Reading a minibinder's interface with an SDR family oxidoreductase

The binder covers a surface made of a beta strand and the helices and loops around it. That surface belongs to an SDR family oxidoreductase from Gammaproteobacteria, and the sequence here may be just one domain of it.

Target: MRCVLPHMIARGSGAVVNISSIAAWETTAEHGAAYSAAKAGVLALTRVAAAENGRHGIRVNAVAPGLIYNDFLRRIYPDAFFDGYVESRSLVGRVGHPQDIADLVSFLIGDRAGYITGEVYGISGGVAPHA

Starting minibinder, 87 residues: HHHTYYLVTLNPDDDDSPMTLTLPFPAADDDDDDLKKALEGLGEIIAKLAEIAADKSKSEEERKDALYLLIVAAAVFGKVAKQLKKQ

A model of the two together, with the target as the first chain:
């Protein structure tokens, strides 16, 4: 097992984004308990890392995506699955795409997010808002 | 001193638990060297995730999670690389 915290302290600066999933607080038939537990653990790791490394100029946040449309999922799910997901779950009228995640990560690692650390950002089009 | 990007797993032992993707960036300000280092680290993470996703000795859930994380990492790589070109 690798631990990121000691190496982040040695660096003394930076921004970290941990990738979780809405499975950290939403139960679905798509994933088992180990997956949900691992993704929920990312939230705790994020908070602890932010608290321990803030004095070193290191910000630590997590992004928790929902369903992300991609070529792999297109091969294993029919189009009706995605249409149903959009119609019944998405509040923004579409599925998520990898670029949606990249845009949020890019913001979180930049200077405009300088006051943001220890936070978890669900990005699911409203499918599983985190409160 | 040391530039190490780590893929953190919460349960790496006998279990097929999903991986935790950690994207460490040095201070992402005006320094092209910092962005290049971030791209190098991200490229190593992408290569590792692709290796795991293709490794048939891994569980189906572990390979699917590696693909999920790979897709995210690749999109971030593209975004960061685009920012470097604008600088």

All structures and binding effects here are computed predictions, with nothing measured experimentally.

At the start, the binder's second strand pairs with the target's Ala15, Val17 and Ile19, while its second helix lies across target residues including Pro65, Pro98 and Ile101. Each trial makes replacements in the baseline, the best binder so far, and is compared with it.

Q: Trial 1 changes histidine 2 to aspartate and alanine 28 to tyrosine. Is it worth it?

A: Probably not; binding is predicted to fall. Both are binder loop positions. Asp2 loses a faint contact with target Arg11, and Tyr28 only grazes target Asp111, where alanine also brushed Ile109 and Gly110. Such marginal contacts hardly explain the drop.

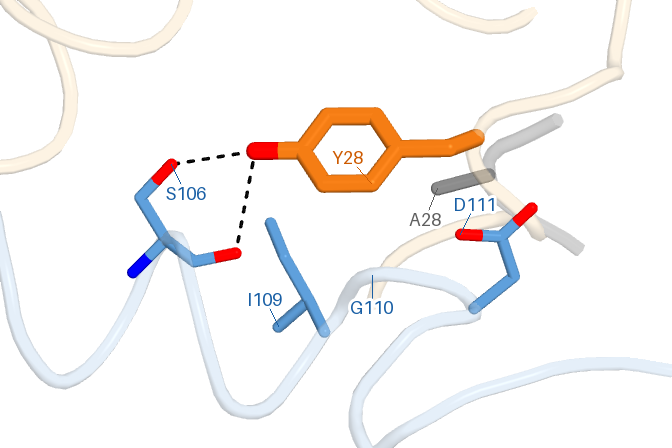
Alanine 28 to tyrosine near target Ile109, Gly110 and Asp111, with the old side chain gray, the new one orange and target residues blue. Only one of the repeated predictions is pictured each time, with dashes for its possible hydrogen bonds; some don't hold up in repeat predictions, and the text doesn't count them.

Q: What affinity change is expected in trial 2, from tyrosine 5 to asparagine, threonine 20 to isoleucine and glutamate 61 to lysine?

A: A large predicted increase, making this the baseline. On the binder's strand, Ile20 keeps threonine's contact with target Val42 and adds Asn18; a fully nonpolar side chain plausibly suits the valine. On the helix, position 61 trades target Tyr35 for Trp25, while loop position 5 stays peripheral. The binder shifts, and its Met19 gains backbone pairing with target Ser21, though its Asp65 loses a salt bridge to target Lys39. No single replacement can claim the gain.

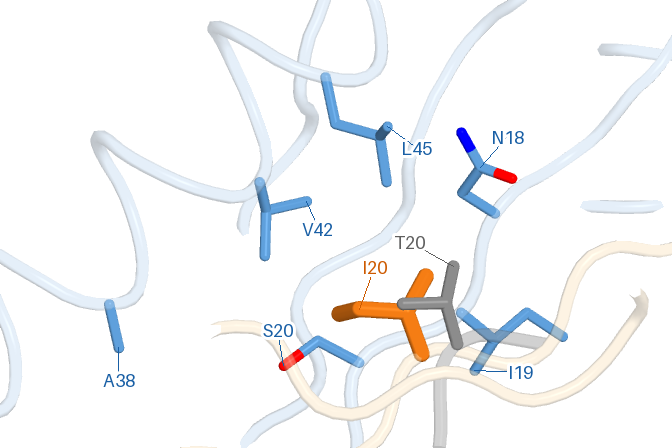
Threonine 20 to isoleucine, with target Asn18, Ala38 and Val42.

Q: Could you tell me whether trial 3, leucine 23 to isoleucine and leucine 67 to alanine, improves affinity?

A: No, predicted affinity drops. Ile23 keeps the backbone pairing with target Val17 and rests against Ile19, but Ala67 loses leucine's light touch on target Leu73 and Ile76. Binder Tyr68 also leaves target Ala24. Thinner packing along the helix may be the cost.

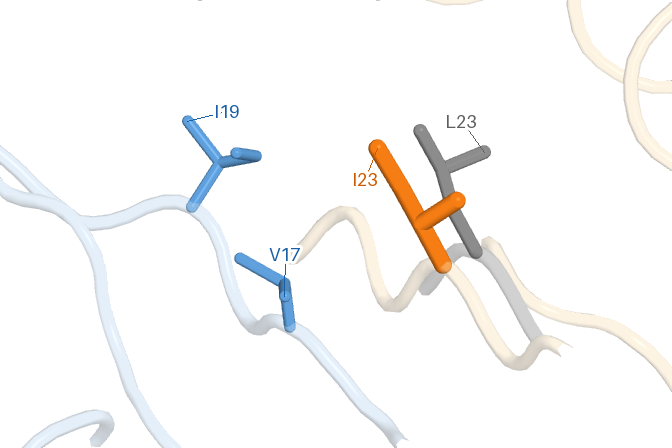
Leucine 23 to isoleucine, with target Val17 and Ile19.

Q: Is there any binding benefit in trial 4, from proline 24 to threonine and aspartate 65 to serine?

A: Yes, a predicted benefit, and both join the baseline. Binder Pro24 touched target Met1, Val4 and Met8; Thr24 lies against Val16 instead, and threonine generally suits a strand better than proline. Ser65 keeps aspartate's hydrogen bonds to target Ser21 and Trp25 without the charge. Binder Leu10 also reaches target Leu45. Either replacement could be responsible.

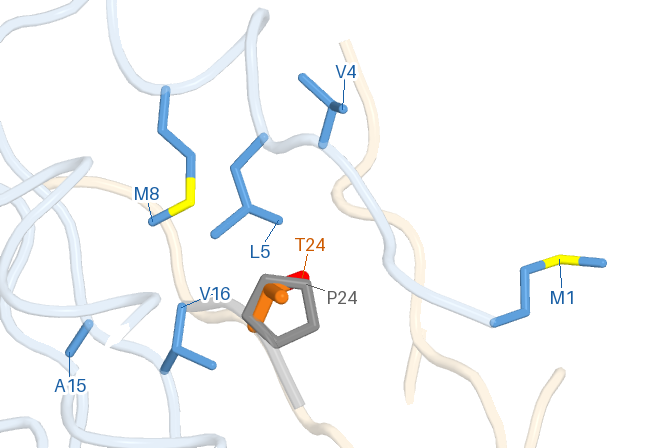
Proline 24 to threonine, with target Met1, Val4, Met8 and Val16.

Q: Trial 5 changes proline 26 to leucine, isoleucine 71 to glutamate and valine 72 to threonine. Is that worthwhile?

A: Probably not; binding is predicted to fall sharply. Binder Ile71 sat against target Phe72, Leu73 and Pro98. Glu71 gives these up and, despite a hydrogen bond to the backbone of target Asp71, comes close to its negative charge. Thr72 still meets target Ile19 and Ile101, but brings a hydroxyl to them. Leu26 makes no lasting contact. Polarity in a greasy patch is a likely problem.

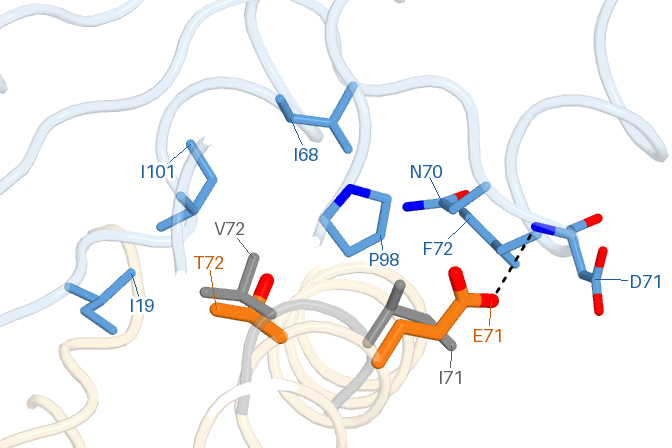
Isoleucine 71 to glutamate and valine 72 to threonine, with target Ile19, Asp71, Phe72 and Ile101.

Q: What is the expected affinity change in trial 6, with aspartate 16 to glycine and lysine 79 to methionine?

A: A large predicted decrease. Met79 still touches target Ser106 but cannot form lysine's salt bridge with target Asp103. Binder position 16 only skims target Trp25 either way. The missing charge pair is a reasonable suspect, though glycine may also loosen the loop.

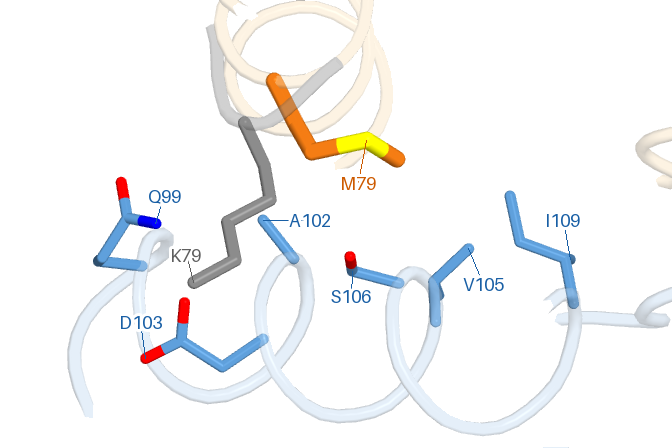
Lysine 79 to methionine, with target Asp103 and Ser106.

Q: Would you tell me whether trial 7, leucine 23 to tyrosine, aspartate 29 to glutamate and lysine 79 to methionine, improves affinity?

A: No, predicted affinity drops steeply. No reliable binding arrangement emerges, so the new contacts are unknown. Tyrosine may fit poorly where binder Leu23 met target Ile19, and methionine again rules out the salt bridge. Binder Asp29 had only brushed target Arg11.

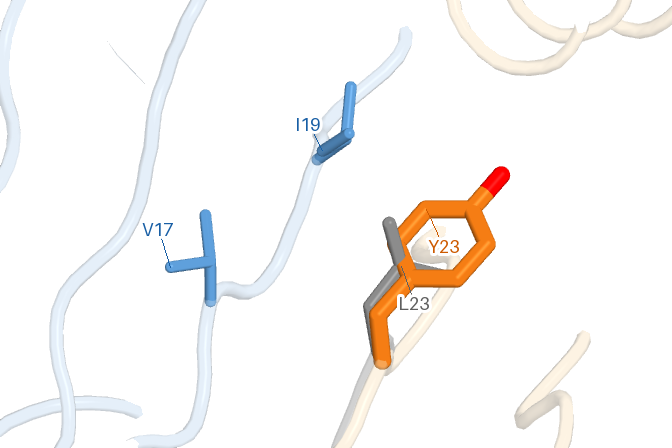
Leucine 23 to tyrosine, with target Val17 and Ile19.

Q: Does binding benefit in trial 8, from proline 18 to glutamine, leucine 69 to glutamine and isoleucine 71 to serine?

A: No, the set is a major predicted liability, and the binder's placement becomes uncertain. In the baseline, binder Pro18 touches target Ile22, Leu69 touches target Ile19 and Ser21, and Ile71 meets the patch around target Phe72. Making them all polar together may sacrifice too much nonpolar packing.

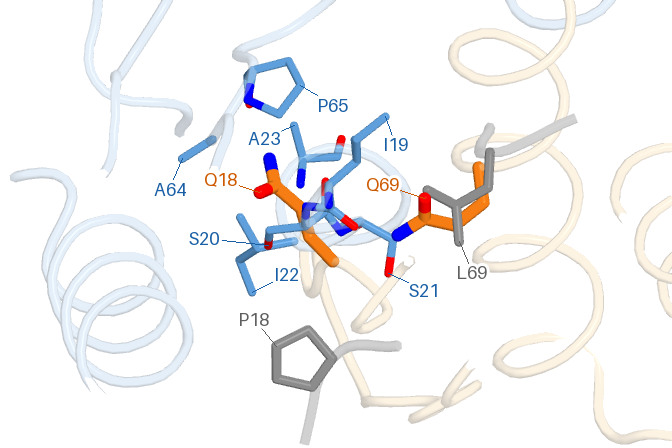
Proline 18 to glutamine and leucine 69 to glutamine, laid onto the baseline's pose, with target Ile19, Ser21 and Ile22.

Q: Trial 9 changes lysine 64 to aspartate and leucine 69 to tyrosine. Is it worth doing?

A: Probably not; weaker binding is predicted. The shorter Asp64 loses lysine's contact with target Ile76. Tyr69 keeps target Ile19 and hydrogen bonds to Lys39, but leaves Ser21. The binder shifts, and its Pro18 comes off target Ile22, perhaps to accommodate the larger ring.

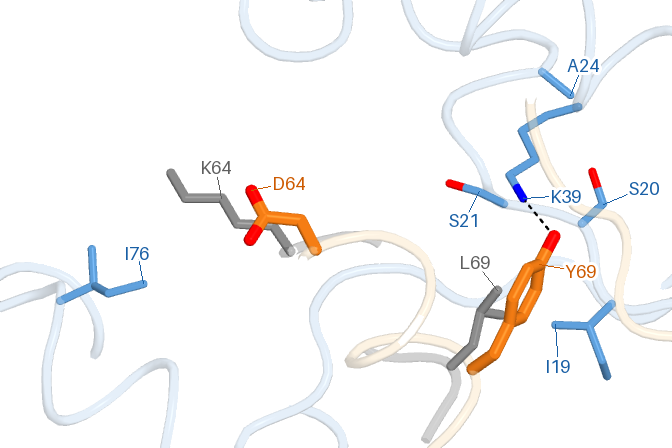
Leucine 69 to tyrosine and lysine 64 to aspartate, with target Ile19, Lys39 and Ile76.

Q: What happens to expected affinity in trial 10, with tyrosine 68 to histidine and leucine 69 to tyrosine?

A: It decreases greatly. Binder Tyr68 nestled among target Ser21, Ala23, Ala24, Pro65, Ile68 and Leu73, hydrogen bonding to the Gly66 backbone. The smaller His68 keeps only Pro65 and bonds to the Ser20 backbone instead. Tyr69 again reaches target Lys39, and the binder again shifts. The deeper fall than in trial 9 suggests that Tyr68 matters, without isolating it.

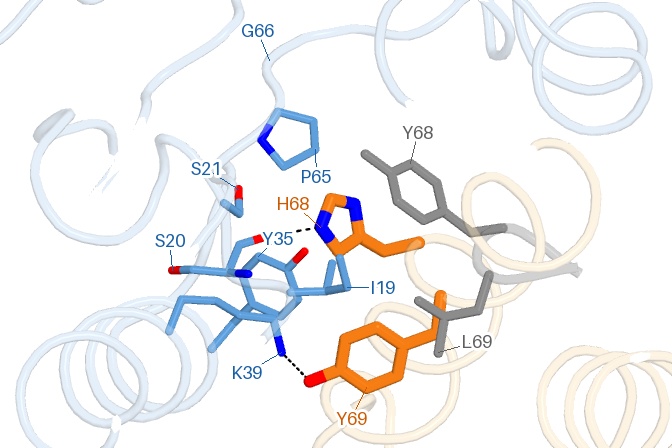
Tyrosine 68 to histidine and leucine 69 to tyrosine, with target Ser20, Lys39, Pro65 and Gly66.

Q: I'd be obliged to know whether trial 11, leucine 23 to aspartate and serine 65 to arginine, improves affinity.

A: No, predicted affinity plunges, and the complex cannot be modelled with confidence. Aspartate would put a charge where leucine lay against target Ile19. Arginine may be too bulky where serine bonded to target Ser21 and Trp25.

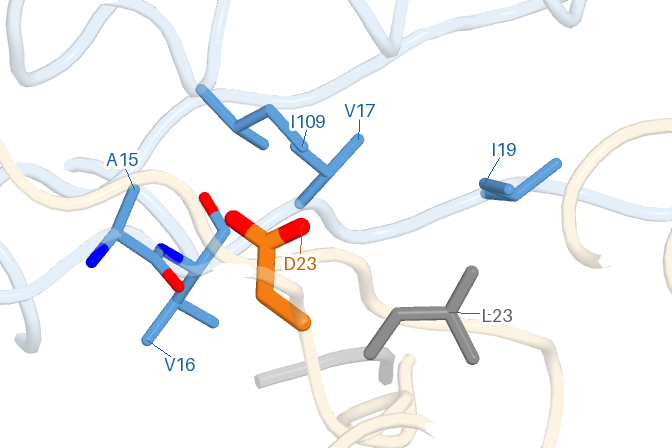
Leucine 23 to aspartate, laid onto the baseline's pose, with target Val17 and Ile19.

Q: Is there any binding benefit in trial 12, from leucine 23 to lysine, phenylalanine 25 to valine and leucine 69 to glutamine?

A: None; it is a severe predicted liability, with no dependable placement. Both binder leucines covered target Ile19, and binder Phe25 lay on target Val105 and Ile109. A charge, an amide and a much smaller side chain probably strip away that nonpolar cover.

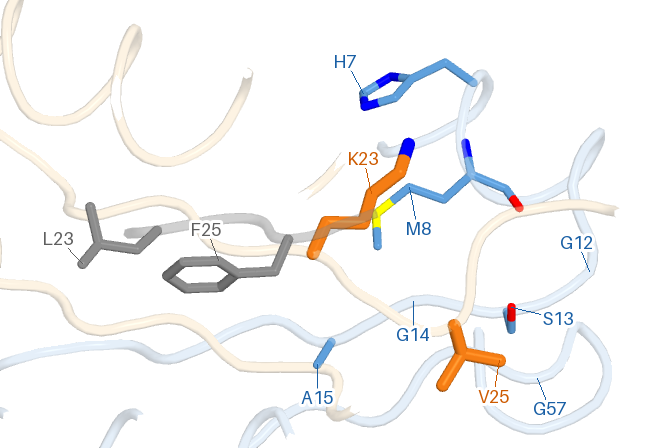
Phenylalanine 25 to valine and leucine 23 to lysine, laid onto the baseline's pose, with target Met8, Gly14 and Ala15.

Q: Trial 13 changes proline 18 to aspartate and isoleucine 71 to alanine. Is it worth it?

A: Probably, yes. A gain in binding is predicted, and this becomes the baseline. Binder Pro18 simply rested on target Ile22; Asp18 hydrogen bonds to target Ser20 and Ser21 and to the backbone of Ser21 and Ile22, which suits a short carboxylate. Ala71 still touches target Phe72, Leu73 and Pro98, and binder Leu70 now reaches that phenylalanine. Position 71 apparently needs little bulk, though the replacements cannot be credited separately.

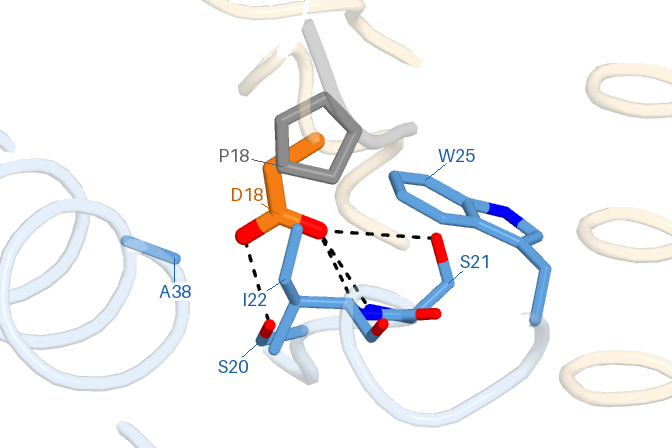
Proline 18 to aspartate, with target Ser20, Ser21 and Ile22.

Q: What affinity change is expected in trial 14, from leucine 23 to isoleucine, threonine 24 to leucine and tyrosine 68 to threonine?

A: A large predicted decrease. Thr68 merely grazes target Ala24 and Trp25, giving up tyrosine's broad packing and its bond to target Gly66. Ile23 keeps its backbone pairing but loses target Ile19. Leu24 adds target Leu5 and Met8, which apparently cannot compensate.

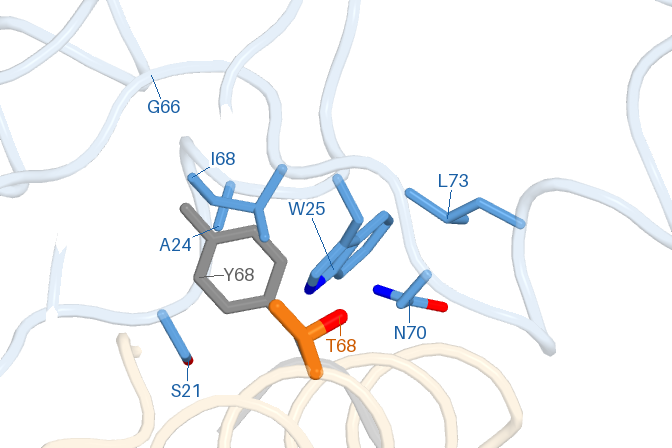
Tyrosine 68 to threonine, with target Ala24, Trp25, Gly66 and Ile68.

Q: Could you say whether trial 15, serine 65 to asparagine and valine 72 to isoleucine, improves affinity?

A: No, predicted affinity drops. Ile72 adds target Ile68 to valine's contacts with Ile19 and Ile101. Position 65, by now only lightly touching target Ser21, Ala24 and Trp25, brushes Tyr35 instead. The binder shifts, and its Asp18 loses the bond to target Ser20, so the extra bulk may displace more than it adds.

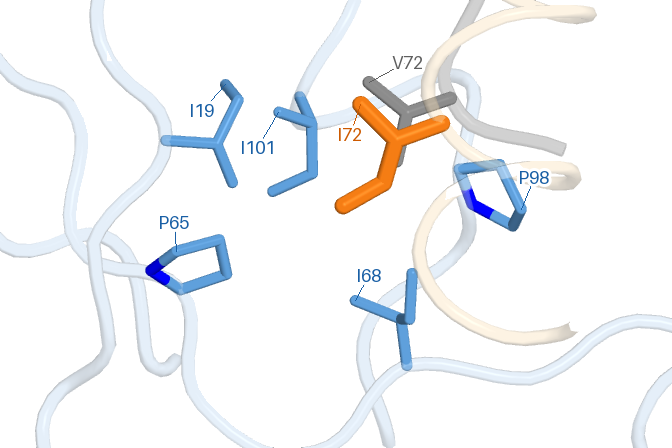
Valine 72 to isoleucine, with target Ile19, Ile68 and Ile101.

Q: Does binding benefit in trial 16, from histidine 2 to asparagine and asparagine 11 to aspartate?

A: No, the pair is a predicted liability. Neither loop position holds a steady contact with the target before or after, so the contacts do not explain this result.

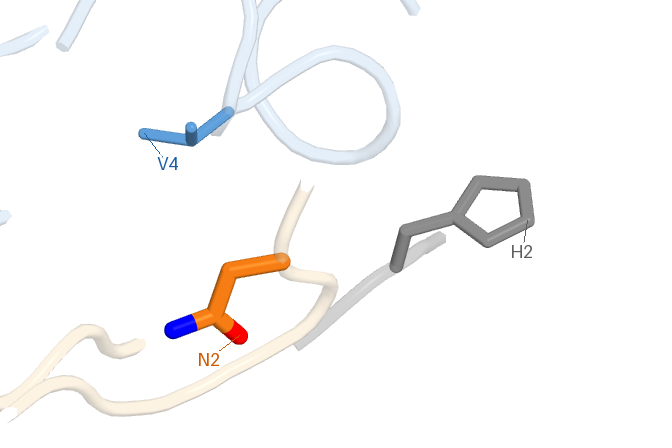
Histidine 2 to asparagine, with the old binder laid onto the new pose, near target Val4.

Q: Trial 17 changes leucine 7 to tyrosine, threonine 24 to leucine and serine 65 to asparagine. Is that worthwhile?

A: Probably not; binding is predicted to fall sharply. On the binder's first strand, Tyr7 just reaches target Met1, where leucine made no lasting contact. Leu24 adds target Val4 and Met8, and Asn65 settles against target Tyr35. As in trial 15, the binder shifts and its Asp18 loses target Ser20, which hints at Asn65 as a shared cause.

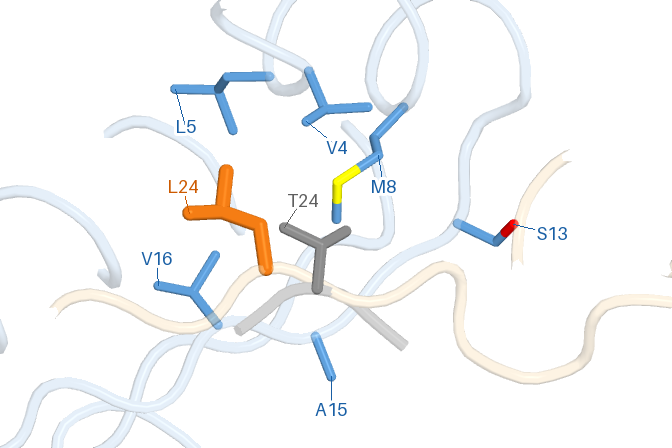
Threonine 24 to leucine, with target Val4, Met8 and Val16.

The best design is the baseline from trial 13, which carries the replacements of trials 2, 4 and 13. It is predicted to bind far better than the start, with a confidently modelled interface.

Final binder: HHHTNYLVTLNPDDDDSDMILTLTFPAADDDDDDLKKALEGLGEIIAKLAEIAADKSKSEKERKSALYLLAVAAAVFGKVAKQLKKQ

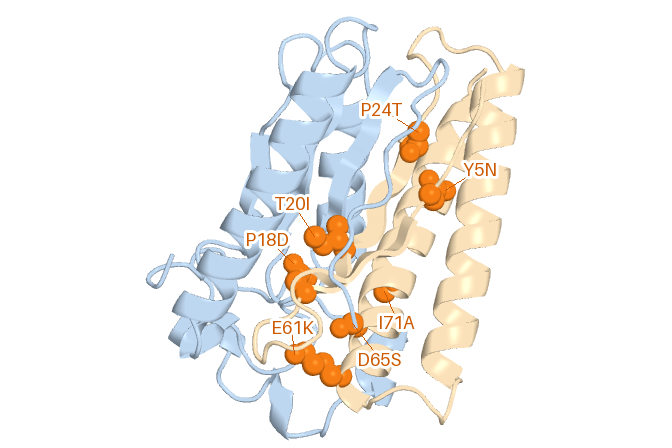
The final complex, with the target pale blue, the binder pale orange and side chains that differ from the start as orange spheres.

What does this target want from a binder? Since the replacements came in groups, preferences at single positions are inferences. The predictions favor a strand whose residues 19, 21, 23 and 25 pair with the backbone of target Ser21, Ile19, Val17 and Ala15. Along it, they favor nonpolar Ile20, Leu23 and Phe25, with Asp18 bonding to the target's serines and Thr24 beside target Val16.

On the binder's helix, they favor the large ring of Tyr68 by target Pro65 and Gly66, with Leu69 and Val72 over target Ile19. Position 71 does well with a nonpolar side chain, even one as small as alanine, and position 65 with a small serine. Lys61 lies against target Trp25, and Lys79 supplies a positive partner for target Asp103.

The predictions argue against charged or polar side chains over target Ile19, an acid at binder position 71, a smaller residue at 68 and loss of the charge at 79. They also discourage extra bulk at binder positions 65, 69 and 72, where added contacts tend to come with a shifted binder and weaker predicted binding.